# Edits to a Minibinder Against a Phage Tail Assembly Protein

A phenylalanine on one of the target's helices was the landmark of this site, an aromatic ring set between a methionine and, a turn further on, an isoleucine. The target was a phage tail assembly protein from Roseobacteraceae, or possibly one domain of it, and the binder was a helical protein of 89 residues.

Target sequence: MNIERTKTFELKFPITHKGEEIKSLTLRRAKMSDVKKITSAKEEDMFDAILQAIADLAGKPLELMDEIDPEDYKPMLDWGQEMLGKFSAN

Starting binder sequence: SEEEEEIKEIMKELAVLQVKLLKLQVFPNEDPGEDMKELKKLRKKAKKVRKKIEKLEKKGGNSPALEILMEILEMLEKIAEKLMEKILQ

Predicted structure:
């Protein structure tokens, strides 16, 4: 499996944020600090923790995540899960 | 709408499964029996979420949102299965 240093995701459903049309998101690789932040979240906050992680990796404000279509969310989750799996203790 | 609220609740349930599975992947307990107990609990929760998605599919027919939720759930079920296999080795 080849994990890129960054990955650009073209949005099937572009979004508008503060008057700017966003057609793609580029996510950086996660760091251990990102993993620790996600996994320390309380159960009721875990959905928002995942959204915050994606926002952090994309360099975008959290509120933009509310506008992303589920079809565009899924590929970023897949890539993130593959990348985060590399942090496995084994 | 009622469907939108149920989808939001399912998304939250999937997030809980995803984060808890990530914790098991990255920060396993010293006692693997504790991890197996948690993993069995997560698999039961995944089965309940599957039933919720299937129920909504019957009500709404083919929905891109429901298809995505099912795909996420299937990914999480595979991760849980691999973790169980690793603990049993």
């Amino acid at each position: 499996m080849n994990i890129e240093r960054t990955k650009t995701f073209e949005l099937k459903f572009p979004i508008t944020h503060k008057g700017e049309e966003i057609k793609s998101l580029t996510l950086r690789r996660a760091k251990m600090s990102d993993v620790k932040k996600i996994t320390s979240a309380k159960e009721e906050d875990m959905f928002d923790a995942i959204l915050q992680a994606i926002a952090d990796l994309a360099g975008k404000p959290l509120e933009l995540m509310d506008e992303i279509d589920p079809e565009d969310y899924k590929p970023m989750l897949d890539w993130g899960q593959e990348m985060l799996g590399k942090f496995s203790a084994n | 709408s009622e469907e939108e609220e149920e989808i939001k609740e399912i998304m939250k349930e999937l997030a809980v499964l995803q984060v808890k599975l990530l914790k098991l992947q990255v920060f396993p307990n010293e006692d693997p029996g504790e991890d197996m107990k948690e993993l069995k609990k997560l698999r039961k929760k995944a089965k309940k979420v599957r039933k919720k998605i299937e129920k909504l599919e019957k009500k709404g027919g083919n929905s891109p949102a429901l298809e995505i939720l099912m795909e996420i759930l299937e990914m999480l079920e595979k991760i849980a299965e691999k973790l169980m296999e690793k603990i049993l080795q």

All structures and outcomes described here were computed and would need confirming by experiment.

At the start, the binder's first helix ran from that ring, Phe47, past the target's Met46, Ile50 and Ile38 toward its Val35 and Thr39. The binder's third helix lay along the target's Pro70 to Gln81. Each trial edited the working design, the best binder found up to that point.

## Leu22Tyr/Lys86Arg

With Leu22Tyr/Lys86Arg, the modelled complex seemed more loosely bound. Leu22, in the first helix, had rested against the target's Val35, Thr39 and Leu84. Tyrosine kept Leu84 but exchanged the others for Gln81, suggesting that its long, flat ring did not fit where the leucine had. Position 86, in the third helix, only grazed the target's Ser88 either way. The edits were dropped.

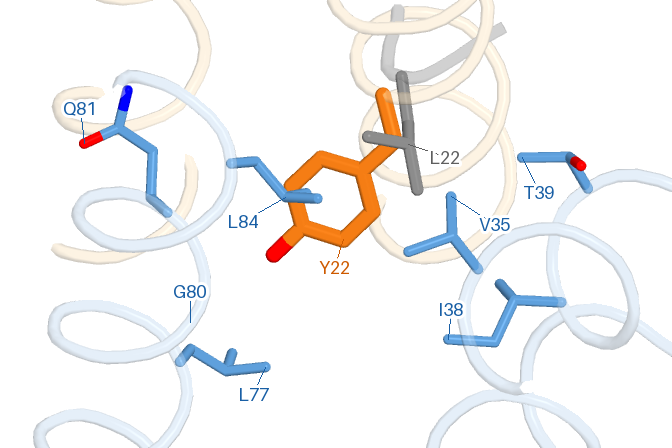
Leu22Tyr among the target's Val35, Thr39, Gln81 and Leu84, with the old side chain gray, the new one orange and target residues blue. In every panel, a dashed line is a polar contact in that particular model; a bond that most other predictions lack is treated as absent in the text.

## Phe27Lys/Ile79Asp

Phe27Lys/Ile79Asp was expected to weaken binding greatly, and was rejected. Phe27, in the loop after the first helix, had covered the target's Thr39, while Ile79, in the third helix, had met its Gln81. The variant could not be placed reliably on the target. Either new charge may have been costly where a nonpolar side chain had packed.

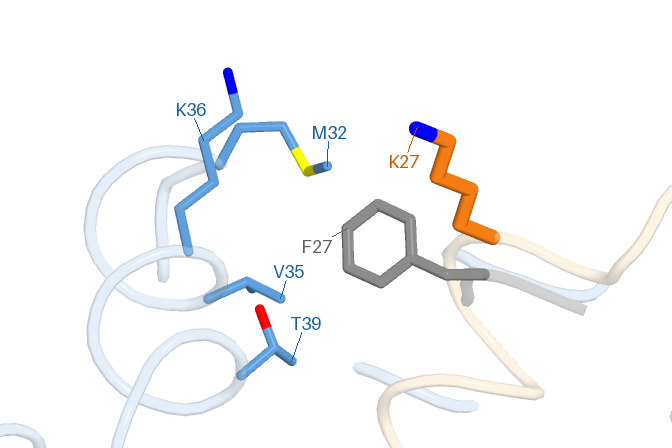
Phe27Lys beside the target's Met32, Val35, Lys36 and Thr39.

## Gln18Phe/Ile68Leu

Gln18Phe/Ile68Leu appeared inconsequential for predicted binding, and the working design stood. Phenylalanine met the target's Ile50 from the first helix, as glutamine had. In the third helix, leucine retained the target's Pro70 and Lys74 but lost its Glu71. The binder's Gln25 moved its hydrogen bond from the target's Gln81 to the backbone of Leu84, and the third helix shed some packing. Gains and losses may have cancelled.

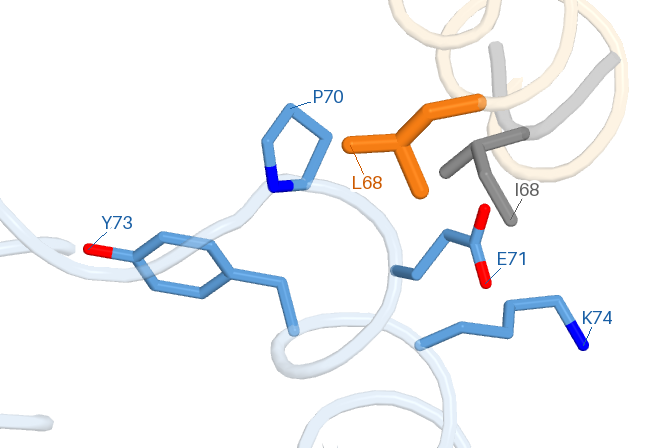
Ile68Leu near the target's Pro70, Glu71, Tyr73 and Lys74.

## Val19Ala/Leu22Gly/Phe27Leu

If tested, Val19Ala/Leu22Gly/Phe27Leu would be expected to come out far behind the working design, and it was discarded. Val19 had nestled among the target's Ile38, Met46 and Ile50, with the binder's Leu22 and Phe27 extending that nonpolar face to the target's Thr39. No dependable binding arrangement emerged. Shrinking all three probably removed too much buried surface, and glycine may also have loosened the helix.

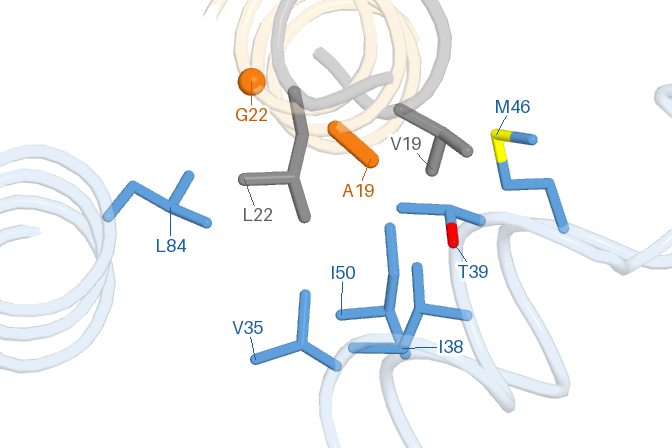
Val19Ala and Leu22Gly facing the target's Val35, Ile38, Thr39, Met46, Ile50 and Leu84.

## Ala65Thr/Ile79Val

With Ala65Thr/Ile79Val, the modelled complex seemed more tightly bound, and this became the working design. Valine preserved the packing on the target's Gln81 with one carbon fewer. Position 65, also in the third helix, had no lasting target contact before or after, and the binder's Met75 lost touch with the target's Asp78. These contacts did not explain the gain.

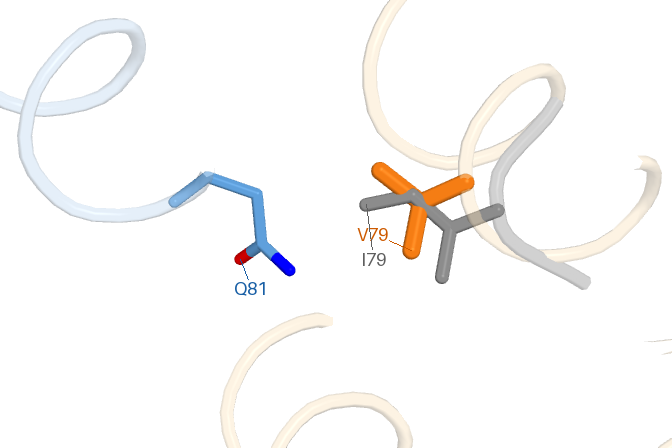
Ile79Val next to the target's Gln81.

## Ala15Gly/Val19Pro

Ala15Gly/Val19Pro was expected to weaken binding severely, and was not kept. Ala15 had lain against the target's Phe47, one helical turn from Val19 and its nonpolar pocket. The variant's position on the target was left uncertain. Glycine makes a helix flexible and proline interrupts its backbone hydrogen bonds, so the main binding helix may have been distorted.

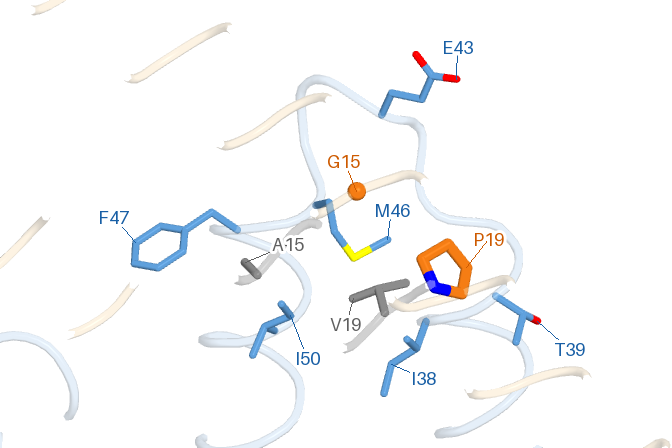
Ala15Gly and Val19Pro opposite the target's Met46, Phe47 and Ile50.

## Gln18Ile/Phe27Ser

Gln18Ile/Phe27Ser appeared highly detrimental to predicted binding, and was set aside. In the working design, Gln18 now donated or accepted a hydrogen bond with the target's Gln81 as well as touching its Ile50. Isoleucine kept only the packing. Phe27 had spread over the target's Met32, Val35 and Thr39, whereas serine made no persistent contact. Uncovering that patch was a plausible cost, though inseparable from the lost hydrogen bond.

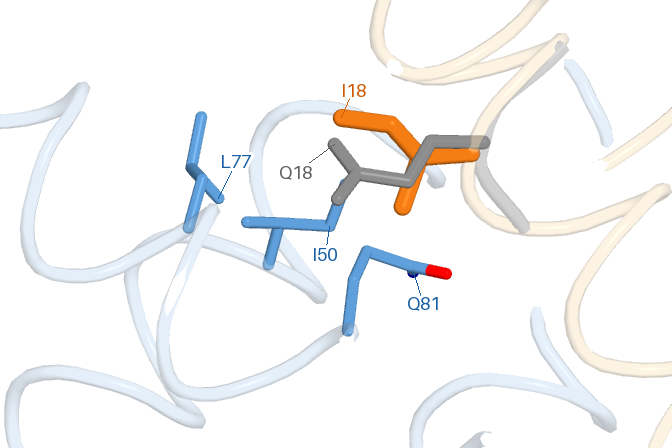
Gln18Ile with the target's Ile50, Leu77 and Gln81.

## Ala15Phe/Gln18Met

Ala15Phe/Gln18Met was predicted to finish far behind the working design, which stayed unchanged. Phenylalanine reached beyond the target's Phe47 to Ile50, Leu51 and Leu77. Methionine gave up the target's Ile50 and the hydrogen bond to Gln81, meeting Leu77 instead. The large ring may have crowded a close-fitting seam and displaced its neighbour, so wider contact need not have meant better fit.

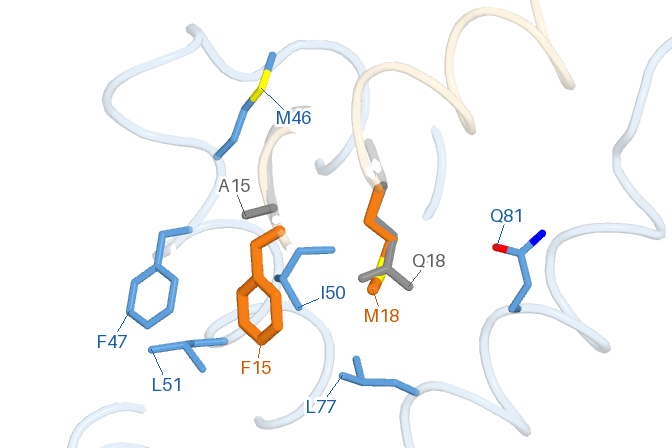
Ala15Phe and Gln18Met amid the target's Phe47, Ile50, Leu51, Leu77 and Gln81.

## Ala15Met/Val26Ala

With Ala15Met/Val26Ala, the modelled complex seemed less tightly bound, and neither edit was retained. Methionine stretched past the target's Phe47 to Ile50, Leu51, Tyr73 and Leu77, while the binder's Met11 left Phe47 and its Gln18 left Ile50. Bulk at position 15 again seemed to push neighbours aside. At the end of the first helix, Val26 had packed on the target's Met32 and Val35, but alanine only brushed Val35 and Phe87.

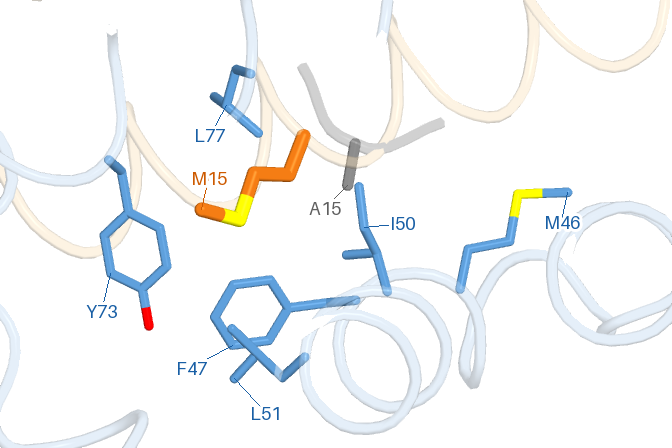
Ala15Met surrounded by the target's Phe47, Ile50, Leu51, Tyr73 and Leu77.

## Leu17Ile/Gln18Phe

Leu17Ile/Gln18Phe was expected to improve binding, and was carried forward. Position 17 made no regular target contact with either side chain. Phe18 kept the target's Ile50 and replaced the hydrogen bond to Gln81 with packing, plausibly because a broad ring could span both residues. Gln18Phe had earlier given no net gain with a different partner edit and background, so it could not take sole credit.

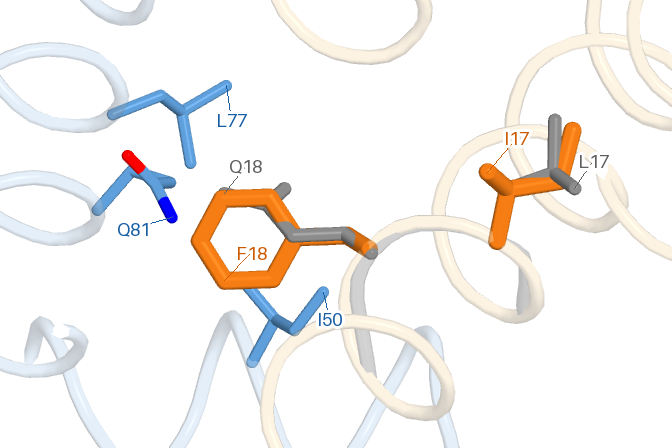
Leu17Ile and Gln18Phe with the target's Ile50, Leu77 and Gln81.

## Glu34Lys/Lys40Asn

Glu34Lys/Lys40Asn appeared to make little difference to predicted binding, and was not adopted. Both positions lay in the binder's second helix and did not engage the target before or after, which probably explained the tolerance of a charge reversal. Elsewhere, the binder's Lys20 picked up the target's Met46.

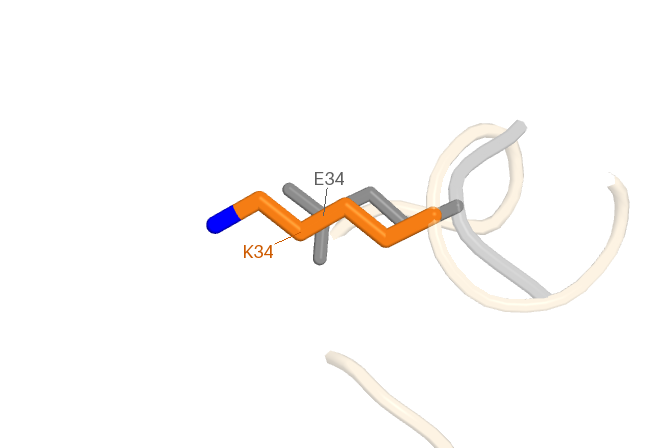
Glu34Lys, with no target residue close enough to be drawn.

## Phe18Leu/Pro64Thr

In a test, Phe18Leu/Pro64Thr would be expected to trail the working design, so Phe18 and Pro64 remained. Leucine held the target's Ile50 but lost Gln81, consistent with a need for the ring's reach. Position 64, in the third helix, merely skimmed the target's Glu71 in both forms, although replacing proline could have affected the backbone.

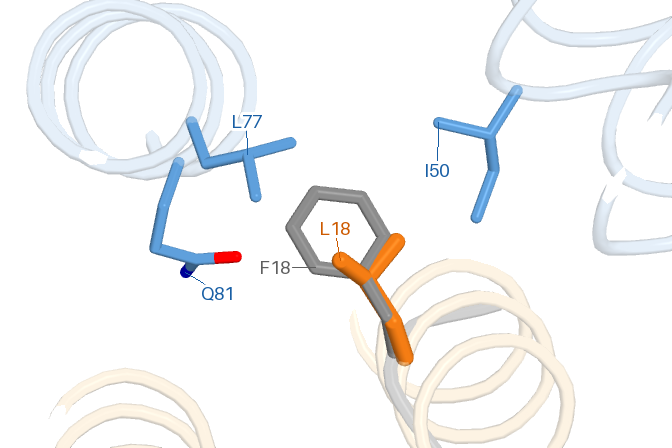
Phe18Leu near the target's Ile50, Leu77 and Gln81.

## Phe18Trp/Val79Ala

With Phe18Trp/Val79Ala, the predicted complex seemed more loosely bound, and the edits were dropped. Tryptophan packed on the target's Leu77 and Gln81 and hydrogen-bonded to the latter, but abandoned Ile50. The binder's Gln25 lost its own bond to Gln81, and Ala79 scarcely reached that residue. The new hydrogen bond apparently did not repay these losses.

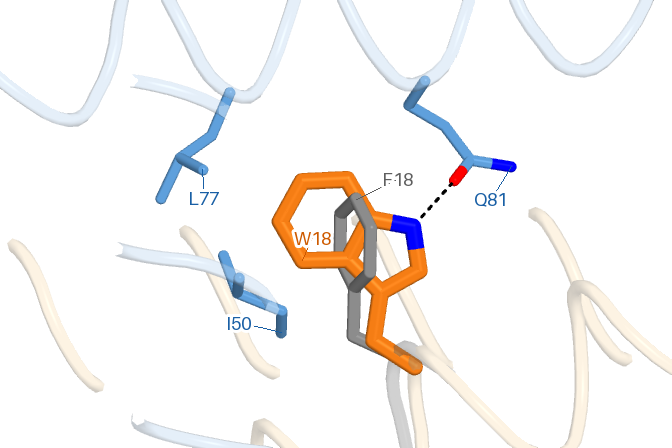
Phe18Trp alongside the target's Ile50, Leu77 and Gln81.

## Ala15Gln/Glu71Arg

Ala15Gln/Glu71Arg was expected to weaken binding sharply, and was rejected. No trustworthy model of the complex resulted. Glutamine put a longer, polar side chain where alanine had met the target's Phe47. The binder's Glu71, in the third helix, had lain against the target's Lys74, which arginine would tend to repel. Either change could have been responsible.

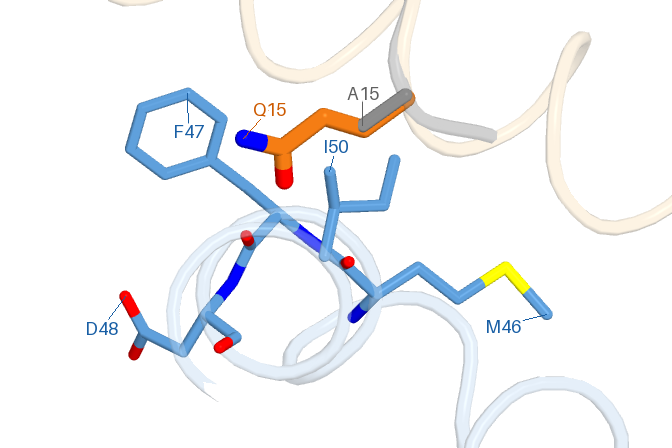
Ala15Gln, laid onto the earlier design's pose, by the target's Met46, Phe47, Asp48 and Ile50.

## Val26Gln/Ile72Asp

Val26Gln/Ile72Asp appeared detrimental to predicted binding, and was discarded. Val26 had packed on the target's Val35 and Phe87 and shared a backbone hydrogen bond with its Ala89. Glutamine made only glancing contacts. Ile72, in the third helix, had rested on the target's Lys74 and Leu77, while aspartate kept Leu77 and hydrogen-bonded to Tyr73. The binder shifted and its Gln25 lost the bond to the target's Gln81, suggesting that polar groups were poor substitutes on these nonpolar surfaces.

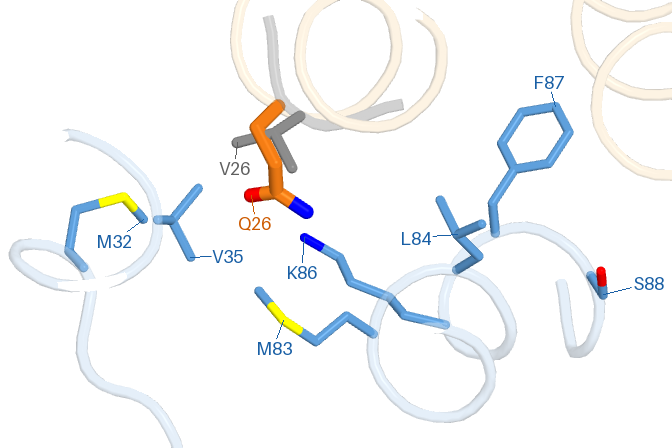
Val26Gln near the target's Met32, Val35, Met83 and Phe87.

## Leu21Asn/Arg43Met/Ile68Thr

Leu21Asn/Arg43Met/Ile68Thr was predicted to come out ahead of the working design, and replaced it. The binder's positions 21 and 43, in its first and second helices, stayed free of steady target contact. Thr68 met the target's Glu71 and Lys74 as isoleucine had, and its hydroxyl may have better suited these charged neighbours. The binder's Met11 gained the target's Pro70 and Tyr73, and Phe18 gained its Leu84, while Lys20 lost packing on the target's Glu43. A subtle reseating was plausible, but no edit was isolated.

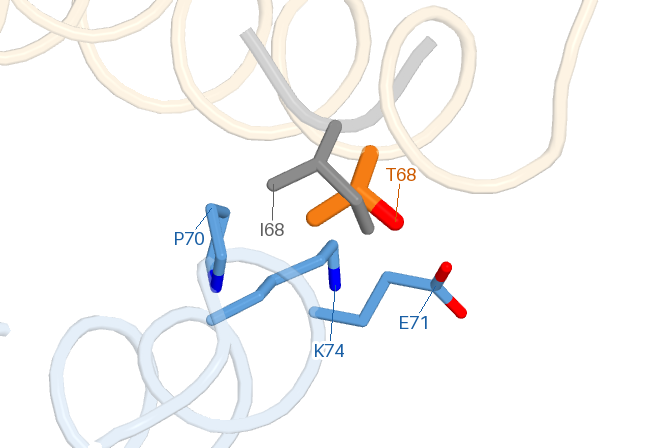
Ile68Thr beside the target's Pro70, Glu71 and Lys74.

## The resulting design

The best design overall carried Leu17Ile/Gln18Phe/Leu21Asn/Arg43Met/Ala65Thr/Ile68Thr/Ile79Val. It was predicted to bind far better than the start, with a confidently modelled interface.

Final binder sequence: SEEEEEIKEIMKELAVIFVKNLKLQVFPNEDPGEDMKELKKLMKKAKKVRKKIEKLEKKGGNSPTLETLMEILEMLEKVAEKLMEKILQ

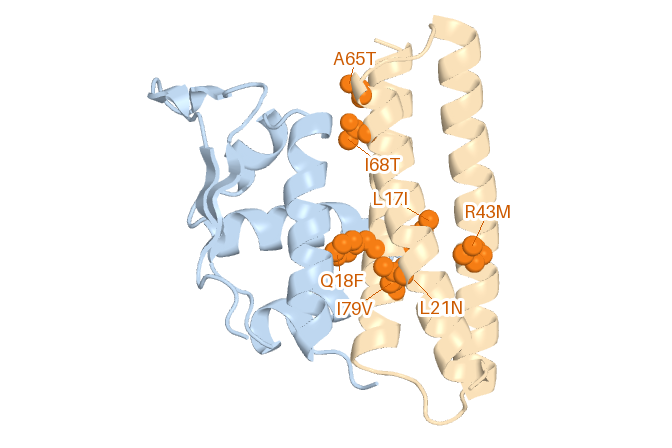
The whole final complex, with the target pale blue, the binder pale orange and the side chains that differ from the start as orange spheres.

## What the target asked of a binder

The predictions favored an unbroken first helix with closely fitted nonpolar side chains. Small Ala15, flanked by Met11 and Lys12, lay against the target's Phe47. Val19 sat among the target's Ile38, Met46 and Ile50, and Phe18 spanned its Ile50, Leu77, Gln81 and Leu84. The binder's Leu22, Val26 and Phe27 covered the patch formed by the target's Val35, Thr39, Leu84 and Phe87.

On the third helix, the favored design had nonpolar Ile72 against the target's Leu77, Val79 against its Gln81, and threonine at 68 by its charged edge. Salt bridges joined the binder's Lys20 and Glu71 to the target's Glu43 and Lys74, respectively, and the binder's Gln25 hydrogen-bonded to the target's Gln81 and Ala89 backbone.

The predictions disfavored variants with larger side chains at 15, glycine or proline in the binding helix, tyrosine at 22, smaller or polar residues at 26 and 27, aspartate at 72 or 79, or arginine at 71. Because edits always came in groups, these were patterns rather than isolated effects, but together they favored a snug fit over simply touching more of the target.